# Minibinder recognition of a GLPGLI family protein

The target is a GLPGLI family protein from Chitinophagaceae.

Target sequence: MKQFLTILFIISHLTSSAQKYSLVIKDSAIINFMQWLFQNDSSFKSVKQVNNKIVRFHSDNFIYTDSSVLNTDRFSQNIFRKENNLNEYFNAGDANYFAQQINQQFTDKWQLSIKRVMLLDSIKLINNRVDNVVYSYSLPLFSVDNKYTIIIEAFFCGLVCGGGEYNLYERGIDNTWKRIKSFNKWAE

Starting binder: MDVLEQFLSDPKHREAFRRIFRRNKTGRDIRRAIVDYFLENGFSVELIVAIQQYPIEAIRRAAA

Predicted complex (target, then binder):
Amino acid sequence: MKQFLTILFIISHLTSSAQKYSLVIKDSAIINFMQWLFQNDSSFKSVKQVNNKIVRFHSDNFIYTDSSVLNTDRFSQNIFRKENNLNEYFNAGDANYFAQQINQQFTDKWQLSIKRVMLLDSIKLINNRVDNVVYSYSLPLFSVDNKYTIIIEAFFCGLVCGGGEYNLYERGIDNTWKRIKSFNKWAE
Amino acid sequence: MDVLEQFLSDPKHREAFRRIFRRNKTGRDIRRAIVDYFLENGFSVELIVAIQQYPIEAIRRAAA
Repeated sequence: MKQFLTILFIISHLTSSAQKYSLVIKDSAIINFMQWLFQNDSSFKSVKQVNNKIVRFHSDNFIYTDSSVLNTDRFSQNIFRKENNLNEYFNAGDANYFAQQINQQFTDKWQLSIKRVMLLDSIKLINNRVDNVVYSYSLPLFSVDNKYTIIIEAFFCGLVCGGGEYNLYERGIDNTWKRIKSFNKWAE
Repeated sequence: MDVLEQFLSDPKHREAFRRIFRRNKTGRDIRRAIVDYFLENGFSVELIVAIQQYPIEAIRRAAA
């Protein structure tokens, strides 16, 4: 009896610490941000379809080094390029922390349950177009002080129809967020 | 290894992308040529969407 209860207690502790998305960031932090994002931005009131595949950051995005190196074509999507003006928010410690978060990402699929949003495992085209815009998201990456979040937000409207951007969010006092910068934009 | 790097690890696909970048001037024409290549070779829409999420500069560099 007691040995069985002790084993159940240990198993319960192990399962309560098991992560689905990241070794570095609690799943609850990721899930809470994504739920807020889908429910509170006015642009997301029209979001109906989300690609179930998680967008990945690239390791070159977070290399923290001299401006002369970052001005080359290799680093065109690096967040620390001078034109992005992000050094007032982040330092080398944050760069290392972001790199840890992308290196410790376990999954490429969302396991979210969001009201009014359909997660798509496949995308169906009619005349090279989708019937509704399909949105795609990276995992949110958090700063060391937990005050800032970076996420990739993309859209797909059909063959040769889509785009995206990197967005910087600032945490509010009341567990809300505010988008304070968009950068690294692309479109077709 | 991410999806783009994995796809372009095949020399046939890497060379095809290099040719696409040489023959096309605008980002729109490059993306159309990439989509056409995927369709001609029977790749899925999901792969097209995944590659479309990369900026043109990232694709160019991975193909170089």

All structures and binding effects described here are computed by a model, not measured.

## Binder helices 4 and 5

The first variant, E46L+E57Y+R61F, scores far below the starting design. In the starting complex, binder Glu46 in helix 4 rests against target Ser122 and hydrogen-bonds to the backbone of Ile123. In helix 5, Glu57 grazes target Ser76 and Arg61 lies against target Arg74. Replacing all three charged side chains with greasier ones leaves no reliable binding geometry, and the responsible edit cannot be singled out.

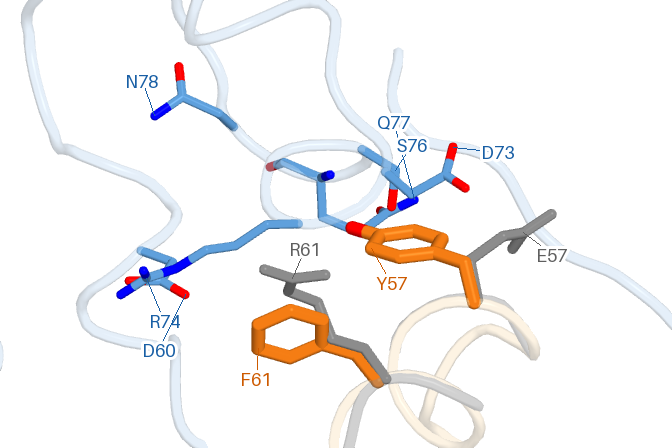
E57Y and R61F overlaid on the earlier pose near target Arg74, Ser76 and Gln77, with old side chains gray, new ones orange and target residues blue. Each close-up shows one of several predicted models, with close polar atoms joined by dashes; the text follows the consensus of the predictions, so the two can differ.

With V45E, predicted affinity is higher. Binder Val45 in helix 4 touches target Ile123 and Leu125, whereas glutamate keeps only Leu125, and the pose shifts. Binder Glu46 loses its contacts, and Gln52 leaves target Phe156 to hydrogen-bond with the backbone of target Leu159. Binder Val49 gains target Leu125, and Arg31 gains target Val160. The benefit probably comes from this reseating more than from any contact of the glutamate itself. This variant becomes the incumbent, the design that further edits build on.

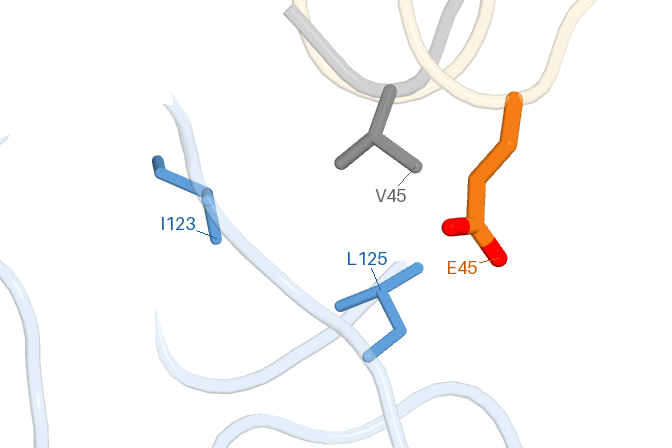
V45E beside target Ile123 and Leu125.

## Binder helix 3 and its neighbors

L39Q outperforms the incumbent in silico. Binder Leu39 in helix 3 has no consistent partner on the target, while glutamine just reaches target Asn128. Binder Gln52 also settles against target Leu159. An amide may suit this polar rim better than a hydrocarbon, although so light a contact is only a partial explanation. The edit is kept.

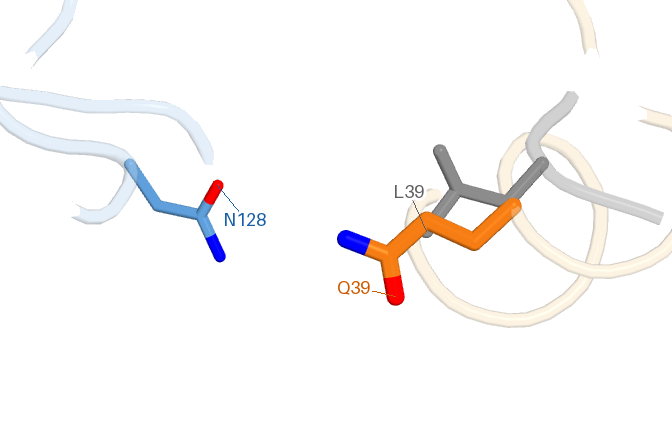
L39Q near target Asn128.

The modelled interaction gets much weaker with R28K+E45Q+A58S. In helix 3, binder Arg28 skims target Val160 and Glu188, and lysine lies more firmly on Val160. Gln45 retains the contact with target Leu125. In helix 5, position 58 trades a faint touch on target Gln77 for one on target His58. These changes look mild, but binder Gln52 loses its hydrogen bond to the target Leu159 backbone. That may contribute to the decline, though it cannot be traced to one edit.

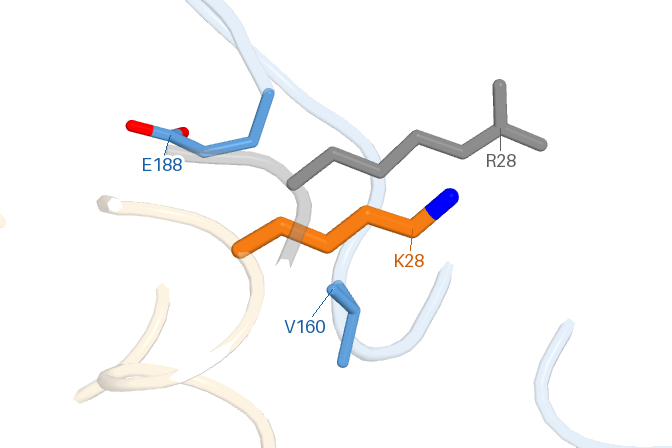
R28K beside target Val160 and Glu188.

V35W+Q39T+R61N is predicted to destabilize the complex severely. In the incumbent, binder Val35 sits on target Leu159, Gln39 brushes target Asn128, and Arg61 now leans on target His58. The model cannot place the variant with confidence. Tryptophan may be too bulky for the space valine fills, but the shorter side chains at 39 and 61 could also be responsible.

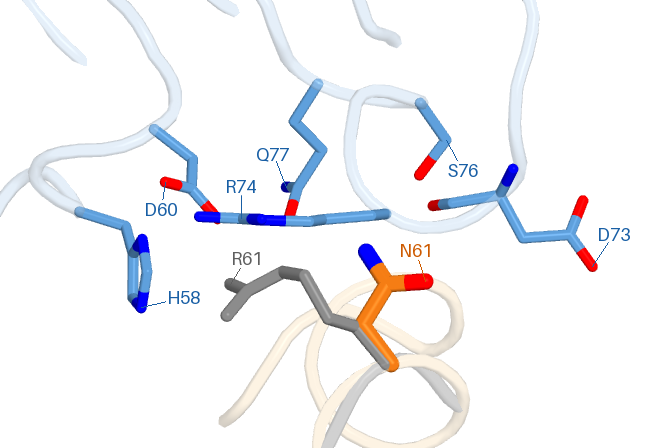
R61N overlaid on the earlier pose, near target His58, Asp60, Arg74 and Gln77.

R31Y+V35M+I56Y also underperforms in silico by a wide margin. Binder Arg31 in helix 3 lies against target Val160 and forms a salt bridge with target Glu188, an ion pair that tyrosine cannot make. Methionine lengthens the side chain facing target Leu159, and Tyr56 adds a ring where isoleucine only skirts Glu188. No dependable pose emerges, so lost charge and crowding both remain plausible causes.

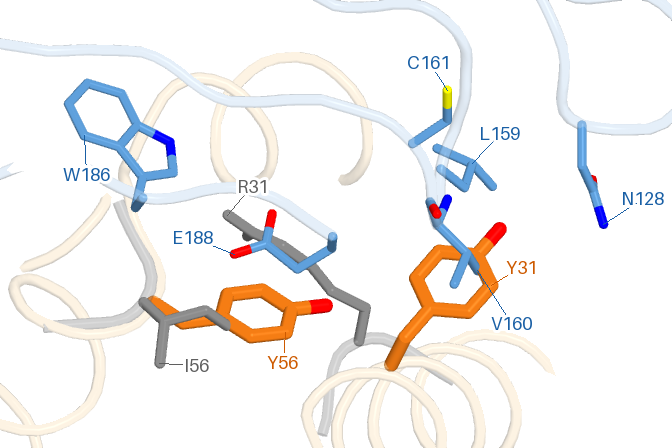
R31Y and I56Y overlaid on the earlier pose, near target Val160, Trp186 and Glu188.

## Binder helix 5 beside target His58 and Gln77

Predicted affinity is much lower with R61Y alone. Tyrosine preserves binder Arg61's contact with target His58, reaches target Arg74 and hydrogen-bonds to target Asp60. Meanwhile, the hydrogen bond from binder Gln52 to the target Leu159 backbone disappears. A rigid ring may satisfy its own neighbors at the expense of the fit elsewhere, and the positive charge is gone as well. Added local contacts do not guarantee a better complex.

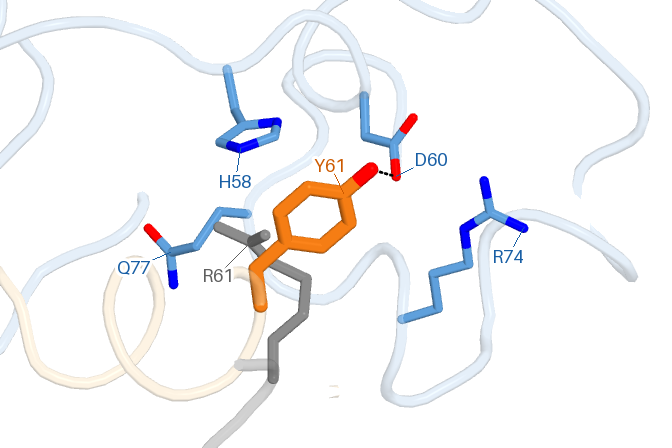
R61Y among target His58, Asp60, Arg74 and Gln77.

A58T scores far below the incumbent. Alanine and threonine at this binder position both make only glancing contact with target Gln77. Binder Arg61 even gains a salt bridge to target Asp60 and a hydrogen bond to the backbone of Arg74. The contacts do not explain the result. Threonine favors helices less than alanine does, so an effect on helix 5 itself is possible.

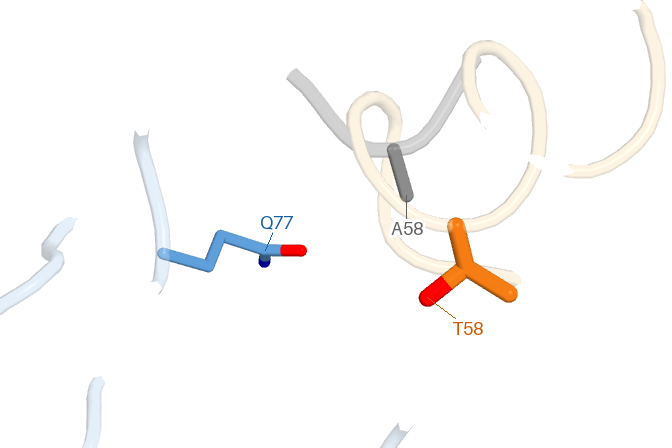
A58T next to target Gln77.

For G27L+E57D+R61M, the modelled interaction gets far weaker. Binder Gly27 in helix 3 lies just within reach of target Glu188, Glu57 rests on target Gln77, and Arg61 meets target His58. The edits add bulk near the acid, shorten the reach toward Gln77 and remove a positive charge. Without a trustworthy pose, their effects cannot be separated.

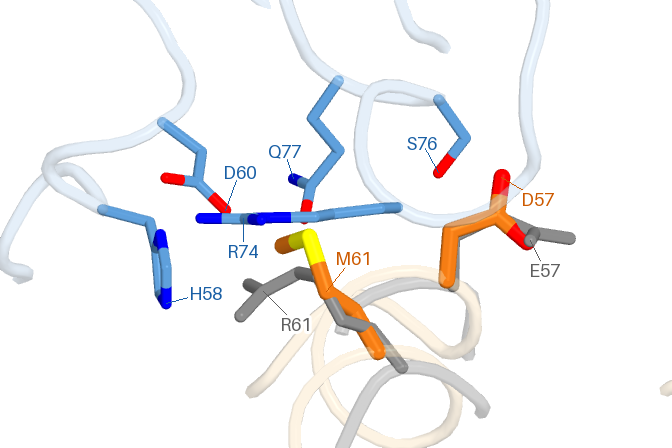
R61M and E57D near target His58, Asp60, Arg74, Ser76 and Gln77.

## Binder helices 3 and 4 around target Leu159 and Val160

R31E+R32Q+V49A is predicted to destabilize the complex greatly. Glutamate at binder position 31 would confront target Glu188 with a like charge in place of the salt bridge. Binder Val49 in helix 4 nestles among target Ile123, Leu125 and Phe156, a hydrophobic cluster that alanine would fill less well. Binder Arg32 only grazes target Val160. The variant has no convincing placement, and the edits at 31 and 49 are the likelier causes.

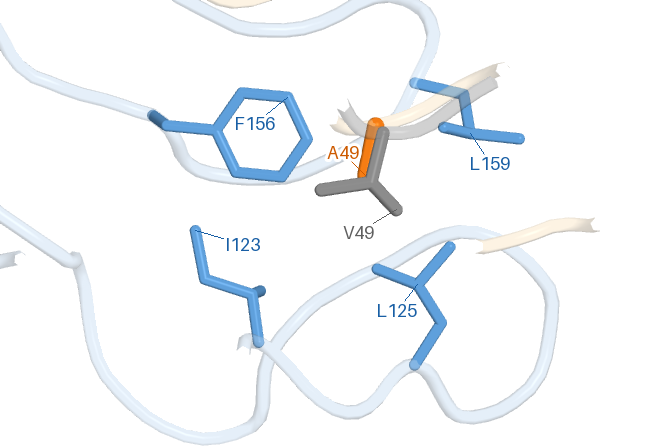
V49A overlaid on the earlier pose, among target Ile123, Leu125, Phe156 and Leu159.

E45R+I48M+Q53E, all in helix 4, underperforms heavily in silico. In the incumbent, binder Glu45 contacts target Leu125 and Ile48 contacts target Leu159, while Gln53 lies on target Phe156 and hydrogen-bonds to target Asn51. The variant reverses one charge, lengthens a hydrophobic side chain and turns an amide into an acid that cannot donate a hydrogen bond. Its pose is uncertain, and any of these changes could matter.

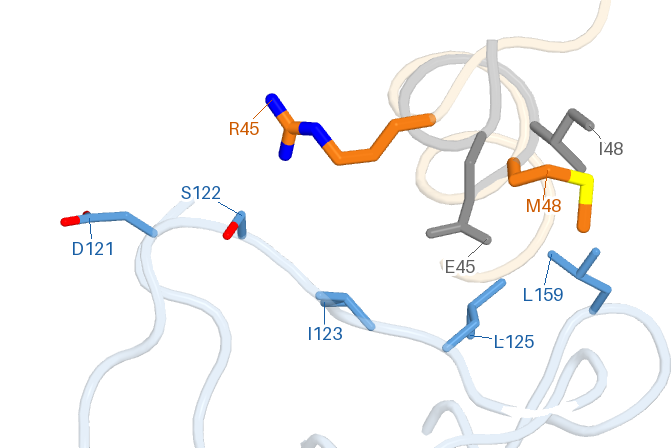
E45R and I48M overlaid on the earlier pose, near target Asp121, Ile123, Leu125 and Leu159.

R32K leaves predicted affinity essentially unchanged. Lysine, like arginine, keeps a positive charge at this helix 3 position and only brushes target Val160, consistent with a peripheral role. The incumbent stays.

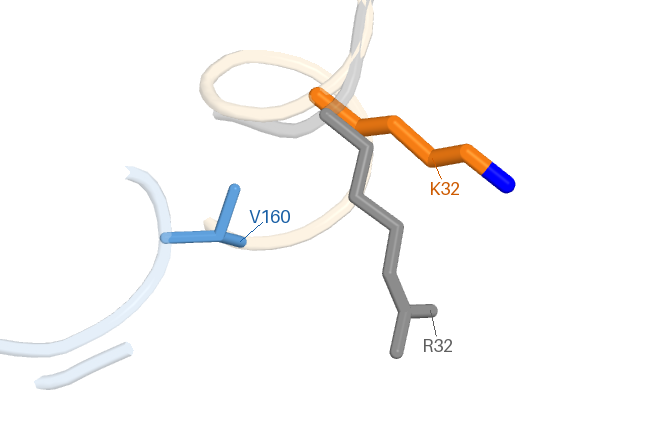
R32K near target Val160.

R32Q+I48Q+I56V scores above the incumbent. Binder Gln32 still skims target Val160, and Val56 remains at the fringe of target Glu188. Gln48 lies against target Leu159 as isoleucine did, presumably using its methylene groups while the amide stays solvated. The contacts are much the same, so they neither explain the gain nor identify its source. All three edits are carried forward. Their success also suggests that R32Q was not the main liability when it accompanied R31E and V49A.

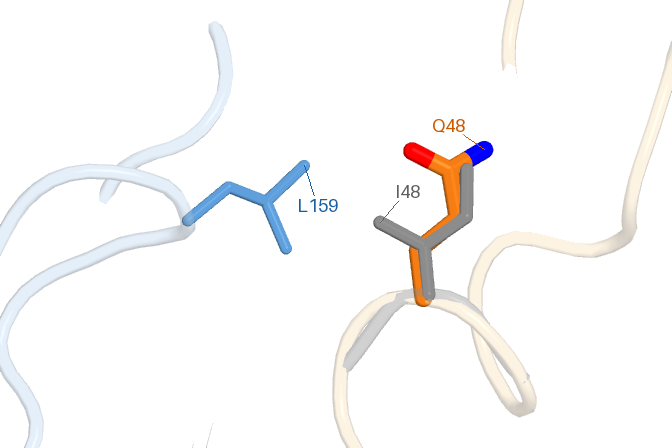
I48Q against target Leu159.

With R28L+R31V+E45F, the modelled interaction gets much weaker. Binder Arg28 and Arg31 both rest on target Val160 in the incumbent, Arg31 pairs with target Glu188, and Glu45 meets target Leu125. Hydrophobic replacements might seem suited to valine and leucine partners, yet no reliable pose results. Losing the salt bridge is one possible cause, and the bulk of phenylalanine is another.

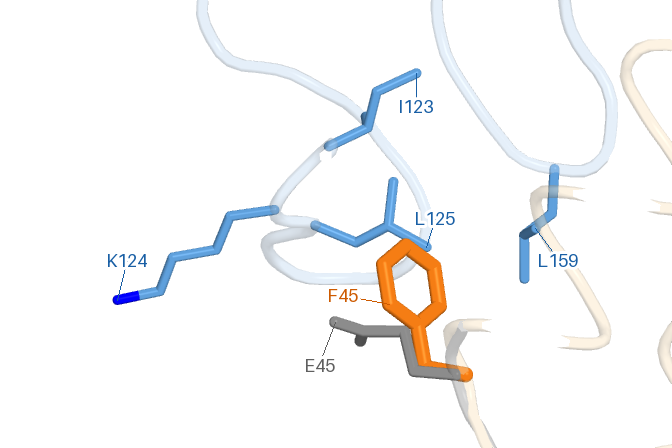
E45F overlaid on the earlier pose, near target Ile123, Lys124, Leu125 and Leu159.

R31L on its own scores far below the incumbent. Leucine still touches target Val160 and Glu188 but cannot form the salt bridge. Binder Gln52 moves its hydrogen bond from the backbone of target Leu159 to that of Val160, and binder Arg61 loses a hydrogen bond to target Gln77. Packing alone appears insufficient at position 31, where arginine's charge probably helps hold the whole binder in register.

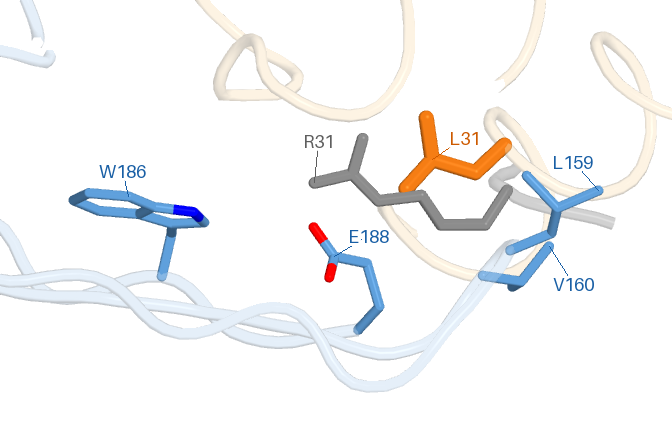
R31L among target Leu159, Val160, Trp186 and Glu188.

## What the target asks of a binder

The best design carries R32Q+L39Q+V45E+I48Q+I56V. Its predicted affinity is much higher than that of the starting design, and its interface is modelled with confidence.

Final binder: MDVLEQFLSDPKHREAFRRIFRRNKTGRDIRQAIVDYFQENGFSEELQVAIQQYPVEAIRRAAA

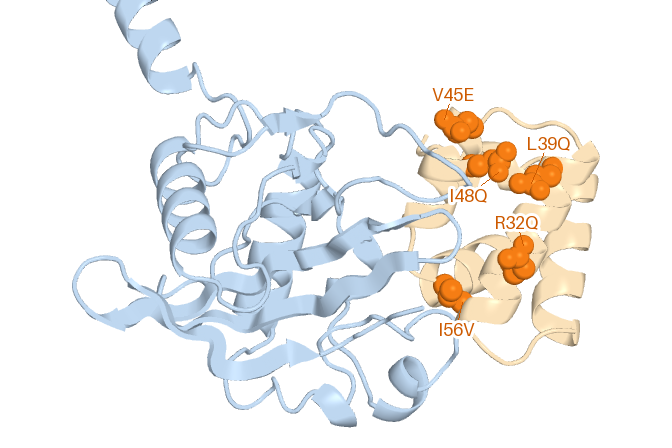
The final complex, with the target pale blue, the binder pale orange and side chains that differ from the start as orange spheres.

The predictions favor a mix of compact hydrophobic contacts and specific polar anchors. Binder Val49 fits against target Ile123, Leu125 and Phe156, Val35 against target Leu159, and Pro55 against target Trp186. None of these is tested alone, so their importance is inferred mainly from the structure.

Among the polar positions, binder Arg31 is the clearest preference, supplying a positive charge for target Glu188 and, with Arg28, packing for target Val160. Binder Gln52 hydrogen-bonds to the target Leu159 backbone, a link missing in several weaker variants, and Gln53 bridges target Asn51 and Phe156. At binder position 61, long, flexible arginine is favored beside target His58, Arg74 and Gln77.

Around this core, the predictions favor glutamate over valine at binder position 45 and glutamine over leucine at 39. Glutamine is accommodated at 48, and position 32 accepts arginine, lysine or glutamine. The single edits to avoid are leucine at 31, tyrosine at 61 and threonine in place of Ala58. Larger side chains at 35, a smaller one at 49 and an acid at 53 also warrant caution, though that evidence comes only from combined edits.